The target was an XRE family transcriptional regulator from Levilactobacillus.

Target sequence: MRMWLKRWRDVNGLTQKQAARAVEIPETTFASYEQGHRSPSVDRAKTIAEKMNDISRGEDVKWTYFFDDVVLISSTKRSEEVS

Starting antibody Fv, numbered sequentially along each chain: VH: QVQLTESGPGLVAPSQSLSITCTVSGFSLTSRAVHWVRQPPGKGLEWLVVIKNDGKKEYNSALKSRLSISKDNSKSQVFLKMNSLQTDDTAMYYCARYPALDYWGQGTTLTVSS VL: DIELTQSPATLSVTPGDSVSLSCRASQSGIVASHWYQQKSHESPRLLIKYGDLRASGIPSRFSGSGSGTDFTLSINSVETEDFGMYFCQQTKDGISTFGGGTKLEIK

The two are predicted to dock like this:
């Protein structure tokens, strides 16, 4: 399981379905990547990481995260101050 | 708080060039892409171009030969240029923040008339 | 590139009615789909992003649904402030397209 991918979704407030639409891949493909059942090609990983970084509110995603054993990413959403 | 503001010339003669500036505040141009969208009077929305946080650009294919976009991250400004203006380029021009265009400027009107 | 068809072009309703607005893409593929409201003399306002996620501050009477190339905006119990234009947008590979719009007007 790629917990960093789930954390990325949580930081951005997205379900798997919404995240898949945001990075323009099928929902089942996104779920399979998150669960660790499948790995993208290097070219696909780079494209997905670019799209994730276009919408990210956290640390930039590196395409190499899809191929690393342990990746940590912030799960804390940025809060807007109420004034 | 997020704000986008367009400024442009208002009235331009045919065959001339348009330069419009989008000034942003409340976010960094290194964190978010900015899109340009236009709306002719009484008509729908037409997407023009995006400049991404990393400076990559994508264009409406029908208008690509006439459009250019750039930005100055330190001044929080995005610049749209359109060449060879014709009367059907008359429209309201908006800039908007990505993703999902969640914040829009108030727009600036361009009239192309002799 | 994607062509988007919104239907109907005009929808005349009485406040309290529930309605659905359609947005269909000409080509298959996985897209990000968004919905906007535009009232007279105003800038567009984001309602729904990624097919079914309400934007911040949008009342729960607005909802999005759909899959593939067919997306729907639903408004349960239309209020008088809801009259205006509604546009869908789909994005693929950084290239964006808007639908032609649906006008929601008082009957």
């Amino acid at each position: 399981m790629r917990m960093w991918l789930k954390r990325w979704r949580d930081v951005n407030g997205l379900t798997q379905k919404q995240a898949a639409r945001a990075v323009e891949i099928p929902e089942t493909t996104f779920a399979s990547y998150e669960q660790g059942h499948r790995s993208p090609s290097v070219d696909r990983a780079k494209t997905i990481a670019e799209k994730m970084n276009d919408i990210s509110r956290g640390e930039d995603v590196k395409w190499t995260y899809f191929f690393d054993d342990v990746v940590l990413i912030s799960s804390t959403k940025r809060s807007e101050e109420v004034s | 708080q997020v704000q986008l503001t367009e400024s442009g010339p208002g009235l331009v003669a045919p065959s001339q060039s348009l330069s419009i500036t989008c000034t942003v505040s409340g976010f960094s141009l290194t964190s978010r892409a900015v899109h340009w969208v236009r709306q002719p009077p009484g008509k729908g929305l037409e997407w023009l171009v995006v400049i991404k946080n990393d400076g990559k650009k994508e264009y409406n294919s029908a208008l690509k030969s006439r459009l250019s976009i750039s930005k100055d991250n330190s001044k929080s400004q995005v610049f749209l240029k359109m060449n060879s203006l014709q009367t059907d380029d008359t429209a309201m021009y908006y800039c908007a923040r990505y993703p999902a265009l969640d914040y829009w400027g108030q727009g600036t009107t361009l009239t192309v008339s002799s | 590139d994607i062509e988007l068809t919104q239907s109907p072009a005009t929808l005349s309703v009485t406040p309290g009615d529930s309605v659905s607005l359609s947005c269909r893409a000409s080509q298959s593929g996985i897209v990000a789909s968004h919905w906007y409201q535009q009232k007279s003399h105003e800038s567009p306002r984001l309602l729904i992003k990624y097919g079914d996620l309400r934007a911040s501050g949008i009342p729960s009477r607005f909802s999005g649904s759909g899959s593939g190339t067919d997306f729907t905006l639903s408004i349960n119990s239309v209020e008088t402030e809801d009259f205006g234009m509604y546009f869908c947008q789909q994005t693929k590979d950084g290239i964006s397209t808007f639908g032609g719009g649906t006008k929601l007007e008082i009957k």

All structures were predicted and each effect was judged from the computed interface, with nothing measured in the laboratory.

The first variant, light-chain I30N, changed a CDR-L1 isoleucine that lay against target loop residues E24, I25 and P26. It was strongly favored by the calculation and became the running best. Asparagine kept the same neighbors, while light-chain K92 gained a salt bridge to target E24 but also approached target K51. A polar side chain may have suited this partly charged loop better.

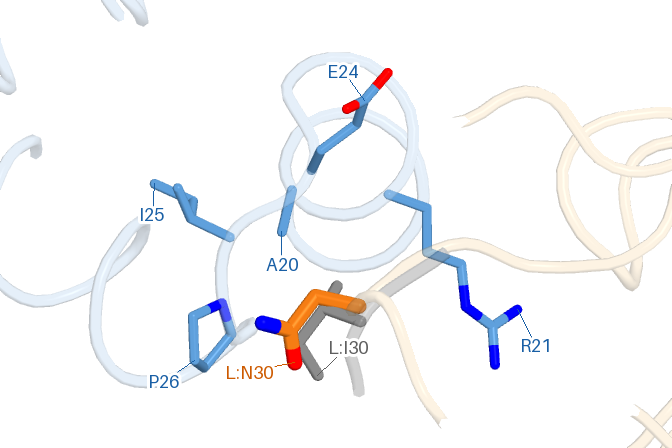
Light-chain I30N with target A20, R21, E24, I25 and P26, showing the old side chain in gray, the new one in orange and target residues in blue. Each close-up shows one of several predicted models, with close polar atoms joined by dashes; a bond that most other predictions lack is treated as absent in the text.

Light-chain V31Q replaced the adjacent valine, which rested on target E24. The variant ranked far lower. It could not be placed reliably on the target, so no contacts were available to explain the result.

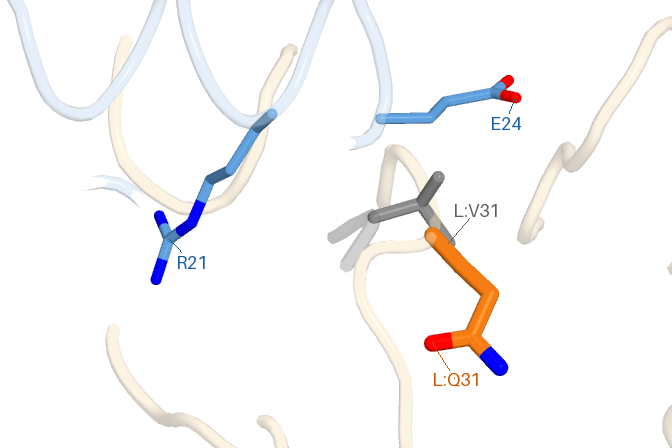
Light-chain V31Q with target R21 and E24.

In CDR-H2, heavy-chain N53R replaced an asparagine that hydrogen-bonded to the backbone of the target's own N53. The change was predicted to boost binding and was carried forward. Arginine formed a salt bridge with target D60, which probably outweighed its proximity to target R78 and the loss of salt bridges from heavy-chain K52 to target D54 and light-chain D52 to target K17.

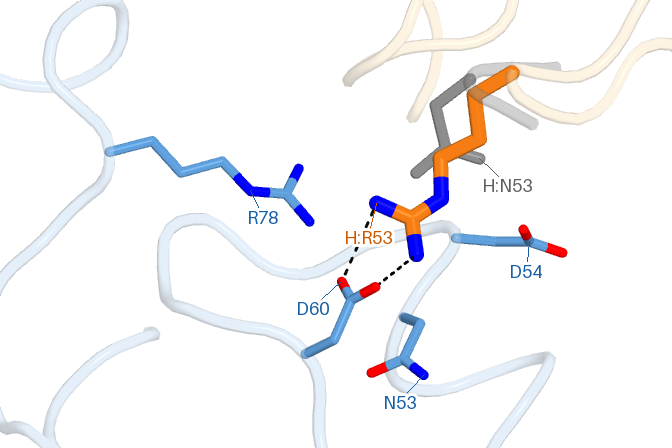
Heavy-chain N53R with target N53, D54, D60 and R78.

Heavy-chain Y98S exchanged a CDR-H3 tyrosine that covered target helix residues D54 and I55. The modelled interface deteriorated. Serine only grazed D54, suggesting that the ring's bulk was needed to reach the nonpolar I55.

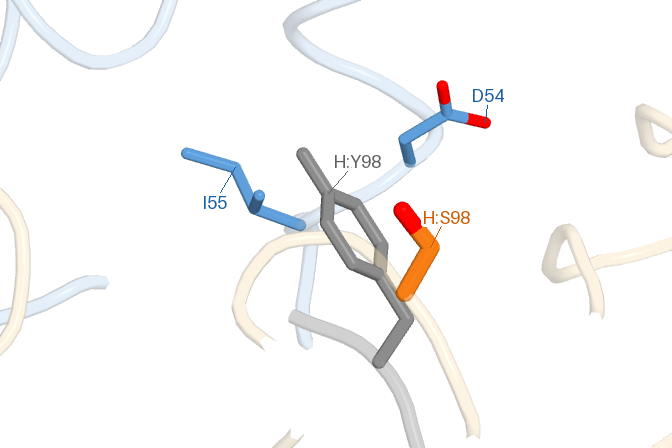
Heavy-chain Y98S with target D54 and I55.

Light-chain L53I altered a CDR-L2 leucine in contact with target Q18. The calculation strongly disfavored it. Isoleucine still met Q18, but light-chain Y50 lost contact with target L14 and Q18. Branching closer to the backbone may have disturbed the fit of that tyrosine.

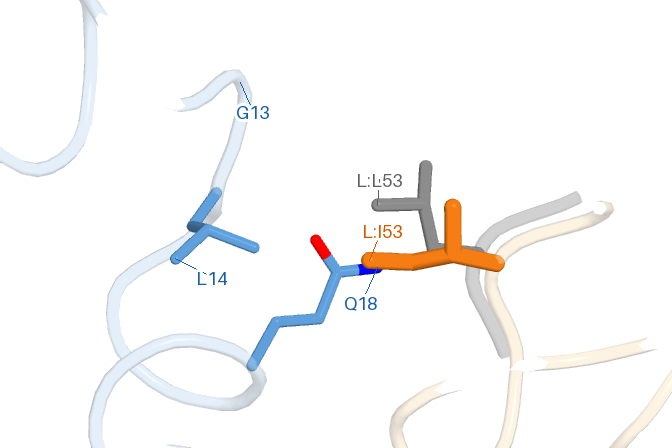
Light-chain L53I with target G13, L14 and Q18.

Light-chain L53V put valine in place of the same leucine beside target Q18. This variant ranked lower than the running best. Valine retained the Q18 contact, while light-chain Y50 again lost its own, consistent with a poor fit for beta-branched side chains here.

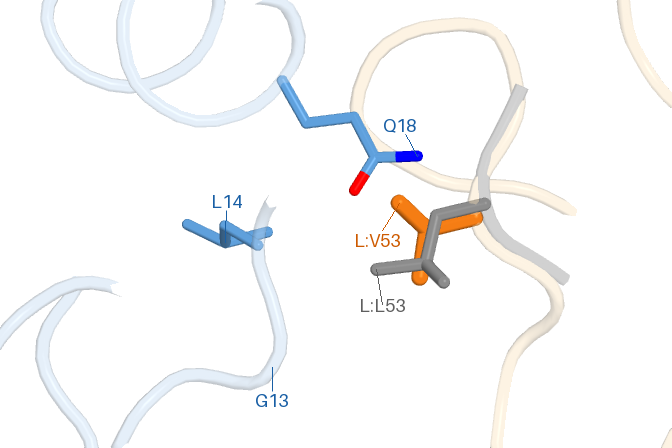
Light-chain L53V with target G13, L14 and Q18.

Heavy-chain K56H was combined with light-chain V31D. The lysine had formed a salt bridge with target E50, and the valine had lightly brushed target R21 and E24. The pair was predicted to diminish binding. Histidine made no stable contact, the aspartate residue made a backbone hydrogen bond to R21, and light-chain N30 lost target I25 and P26. Either change could have been responsible.

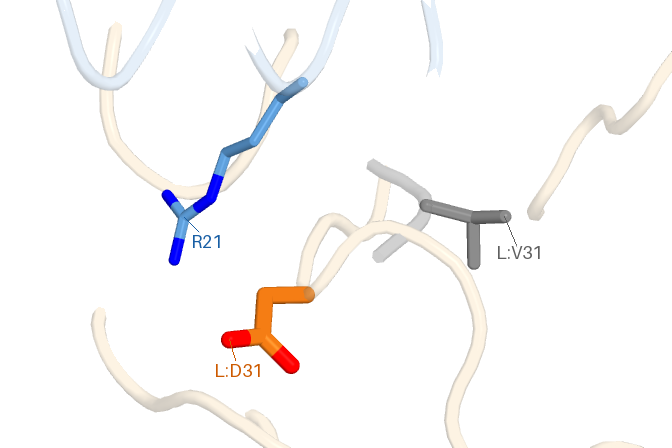
Light-chain V31D with target R21, the old binder superimposed on the new pose.

Heavy-chain A33S and light-chain T91S were introduced together, at an alanine with no consistent target contact and a threonine at the edge of target E24. The modelled interface improved, and both changes entered the running best. Neither serine added a contact, but light-chain D52 regained its salt bridge to target K17, and light-chain K92 settled against E24 and hydrogen-bonded to its backbone. The benefit was probably indirect and could not be assigned to either change.

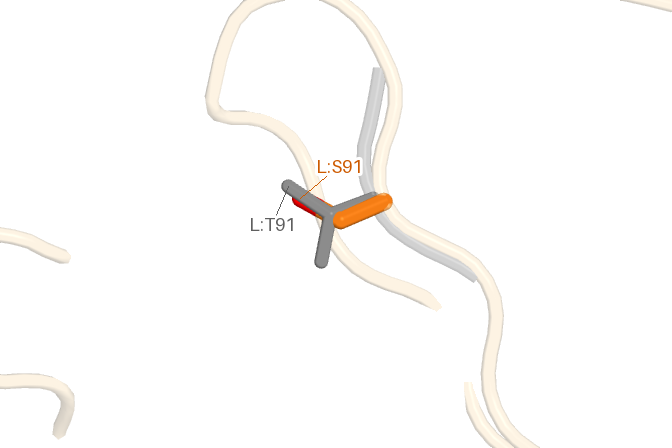
Light-chain T91S, with no target residue near enough to be drawn.

Light-chain Y50E replaced a CDR-L2 tyrosine that lay across target L14, Q18 and A22 and made a backbone hydrogen bond to target R21. It was heavily disfavored, and no reliable binding pose emerged. A charged carboxylate was probably a poor substitute for the ring on this partly nonpolar patch.

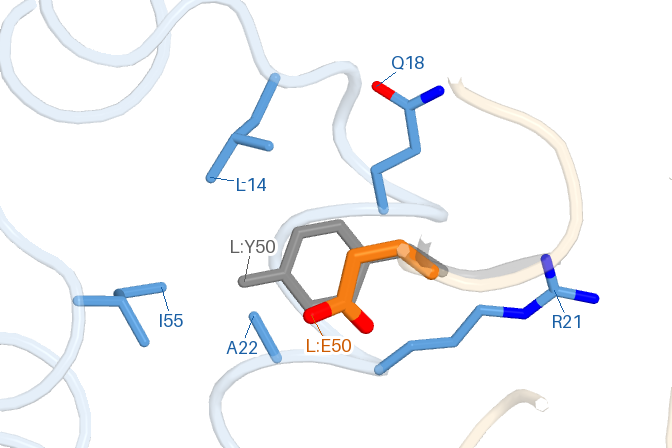
Light-chain Y50E with target L14, Q18, R21, A22 and I55.

Light-chain Y50R and K92R changed that same tyrosine and the CDR-L3 lysine that touched and hydrogen-bonded to target E24. The modelled interface deteriorated sharply. Light-chain R50 kept target R21 and A22 but not L14 or Q18, light-chain R92 scarcely reached E24, and heavy-chain Y98 lost target I55. Reduced packing was a likely cause, although the two changes were not separated.

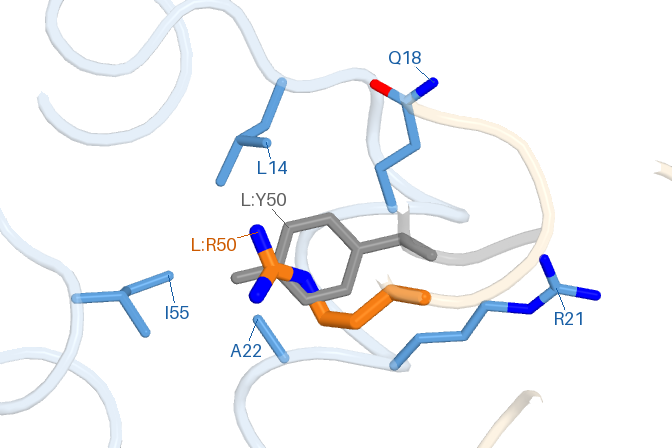
Light-chain Y50R with target L14, Q18, R21, A22 and I55.

Light-chain V31I enlarged the valine resting on target E24. The variant ranked about level with the running best and was not kept. Isoleucine preserved that contact, although light-chain K92 lost its hold on E24. The position appeared to accept a similar branched, nonpolar side chain more readily than glutamine.

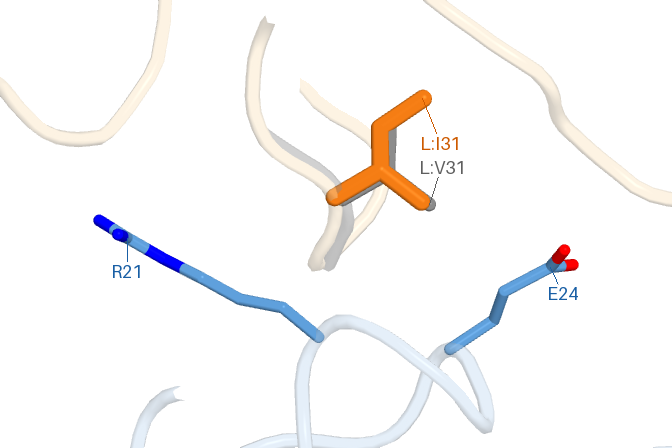
Light-chain V31I with target R21 and E24.

Light-chain G51R added a side chain to a CDR-L2 glycine that just reached target R21. It was predicted to diminish binding greatly. Arginine formed a salt bridge with target E27 but pressed against the positively charged R21, and light-chain V31, A32 and Y50 lost contact with target E24, R21 and Q18, respectively. Crowding and charge repulsion plausibly outweighed the new pairing.

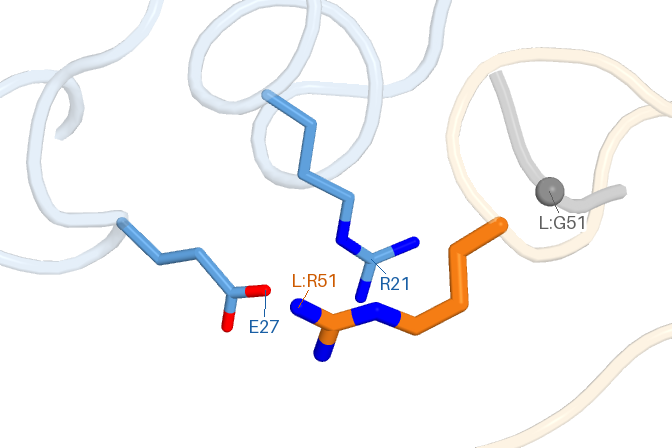
Light-chain G51R with target R21 and E27.

Heavy-chain P99S was paired with light-chain N30Y. The proline had sat against target I55, and the asparagine against target E24, I25 and P26. The variant ranked lower. Tyrosine kept the loop contacts, whereas serine only skimmed target D54 and I55. Heavy-chain S33 gained hydrogen bonds to D54, but heavy-chain Y98 and light-chain V31 and A32 lost packing. That loosening, from either change or both, may have explained the decline.

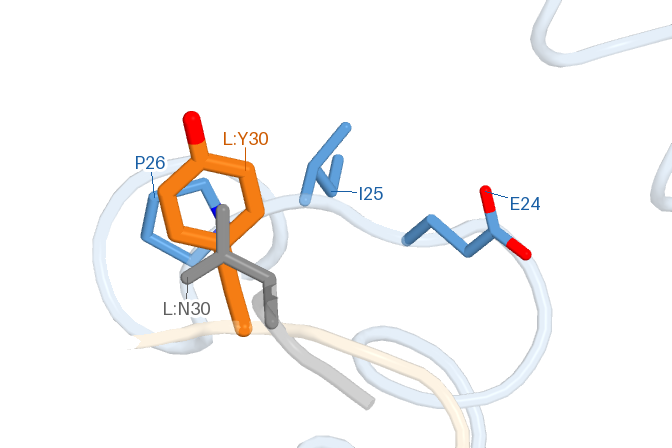
Light-chain N30Y with target E24, I25 and P26.

Heavy-chain R53S replaced the arginine that paired with target D60 and hydrogen-bonded to the backbone of target N53. The calculation disfavored it by a wide margin. Serine made only marginal contact with target D54. Like the original asparagine, it presumably lacked the length and charge to engage D60.

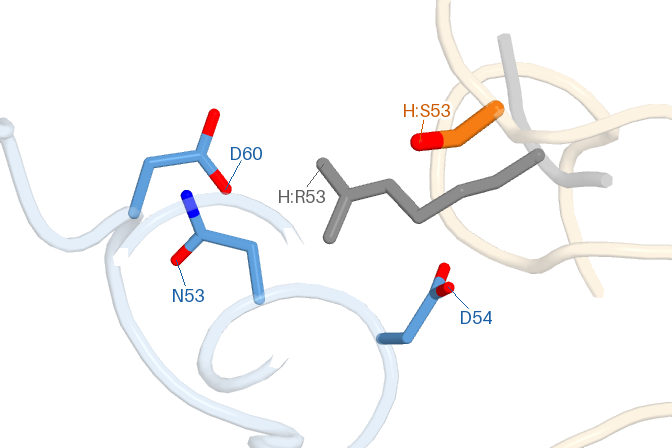
Heavy-chain R53S with target N53, D54 and D60.

Light-chain Y50S and G51S placed serines at the tyrosine covering target L14, Q18 and A22 and at the glycine beside target R21. The variant ranked much lower and had no dependable pose. Loss of the ring, addition of a side chain at the glycine, or both might have been the cause.

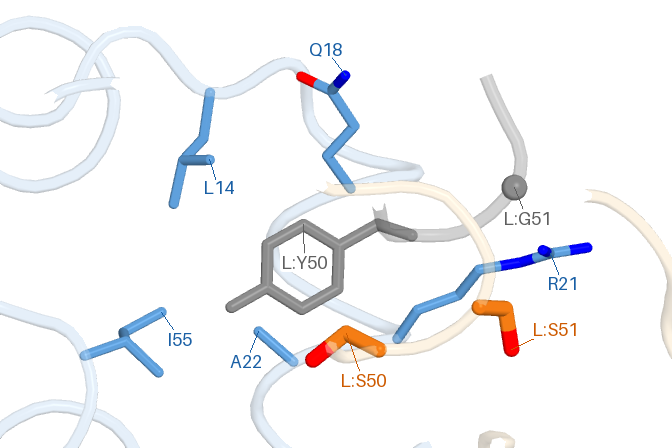
Light-chain Y50S and G51S with target L14, Q18, R21, A22 and I55.

Light-chain Y50L substituted leucine for the tyrosine over target L14, Q18 and A22. Predicted binding was essentially unchanged, and the running best stood. Leucine lost L14 but lay against target Q18, R21 and A22 and kept the backbone hydrogen bond, while light-chain D52 gained a salt bridge to R21. Hydrophobic bulk therefore seemed to matter more than aromaticity.

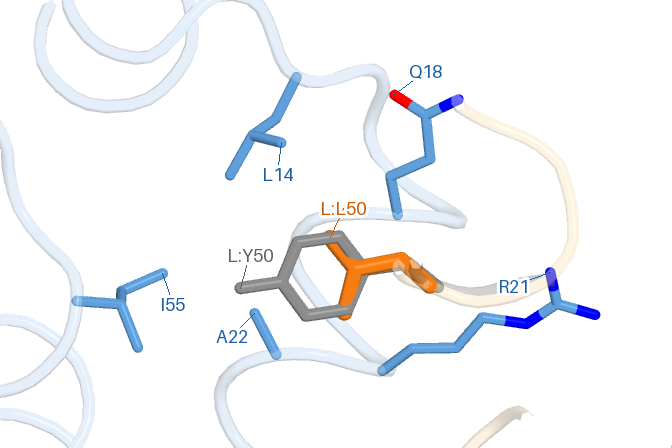
Light-chain Y50L with target L14, Q18, R21, A22 and I55.

Light-chain A32L enlarged a CDR-L1 alanine that abutted target R21. The modelled interface deteriorated. Leucine contacted target A22 instead, light-chain D52 switched its salt bridge from target K17 to R21, and light-chain V31 and K92 lost interactions with target E24. The larger side chain probably shifted the surrounding loops.

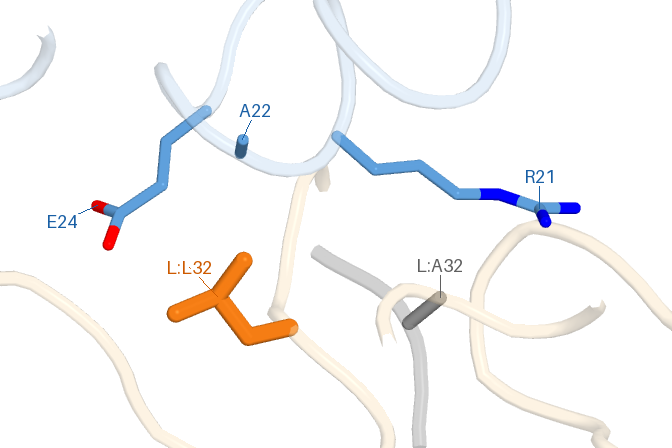
Light-chain A32L with target R21, A22 and E24, the old binder superimposed on the new pose.

The best design overall carried heavy-chain A33S and N53R with light-chain I30N and T91S. It ranked far higher than the starting antibody, and its interface was predicted with confidence.

Final sequence: VH: QVQLTESGPGLVAPSQSLSITCTVSGFSLTSRSVHWVRQPPGKGLEWLVVIKRDGKKEYNSALKSRLSISKDNSKSQVFLKMNSLQTDDTAMYYCARYPALDYWGQGTTLTVSS VL: DIELTQSPATLSVTPGDSVSLSCRASQSGNVASHWYQQKSHESPRLLIKYGDLRASGIPSRFSGSGSGTDFTLSINSVETEDFGMYFCQQSKDGISTFGGGTKLEIK

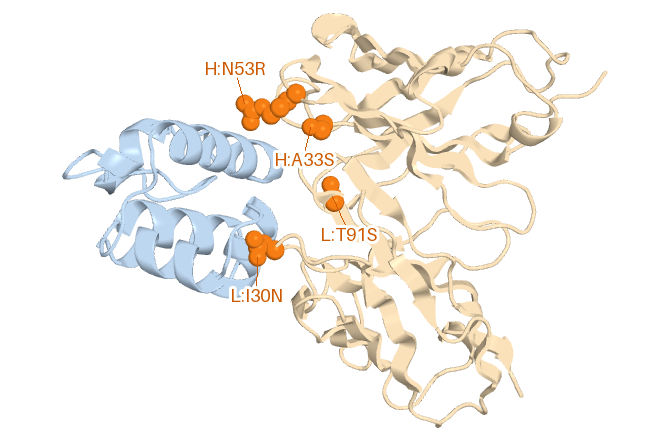
The final complex, with the target in pale blue, the binder in pale orange and side chains differing from the start as orange spheres.

Overall, the predictions favored a binder that engaged two regions of this target. Against target L14 to A22, they favored a bulky hydrophobic residue at light-chain 50 (tyrosine or leucine), leucine at light-chain 53, and small residues at light-chain 32 and 51, with light-chain D52 pairing with target K17. At the target E24 to P26 loop, they preferred asparagine over isoleucine at light-chain 30 and accepted valine or isoleucine at light-chain 31, supported by hydrogen bonds from light-chain K92 and D93. Against target E50 to D60, they favored arginine at heavy-chain 53 to reach D60 and tyrosine at heavy-chain 98 over D54 and I55. Heavy-chain K56 and P99 also made contacts there, but were changed only in pairs, as were the two retained serines. The calculations argued against charge at light-chain 50, glutamine at light-chain 31, beta-branching at light-chain 53, bulk at light-chain 32 or 51, and shortening heavy-chain R53 or Y98.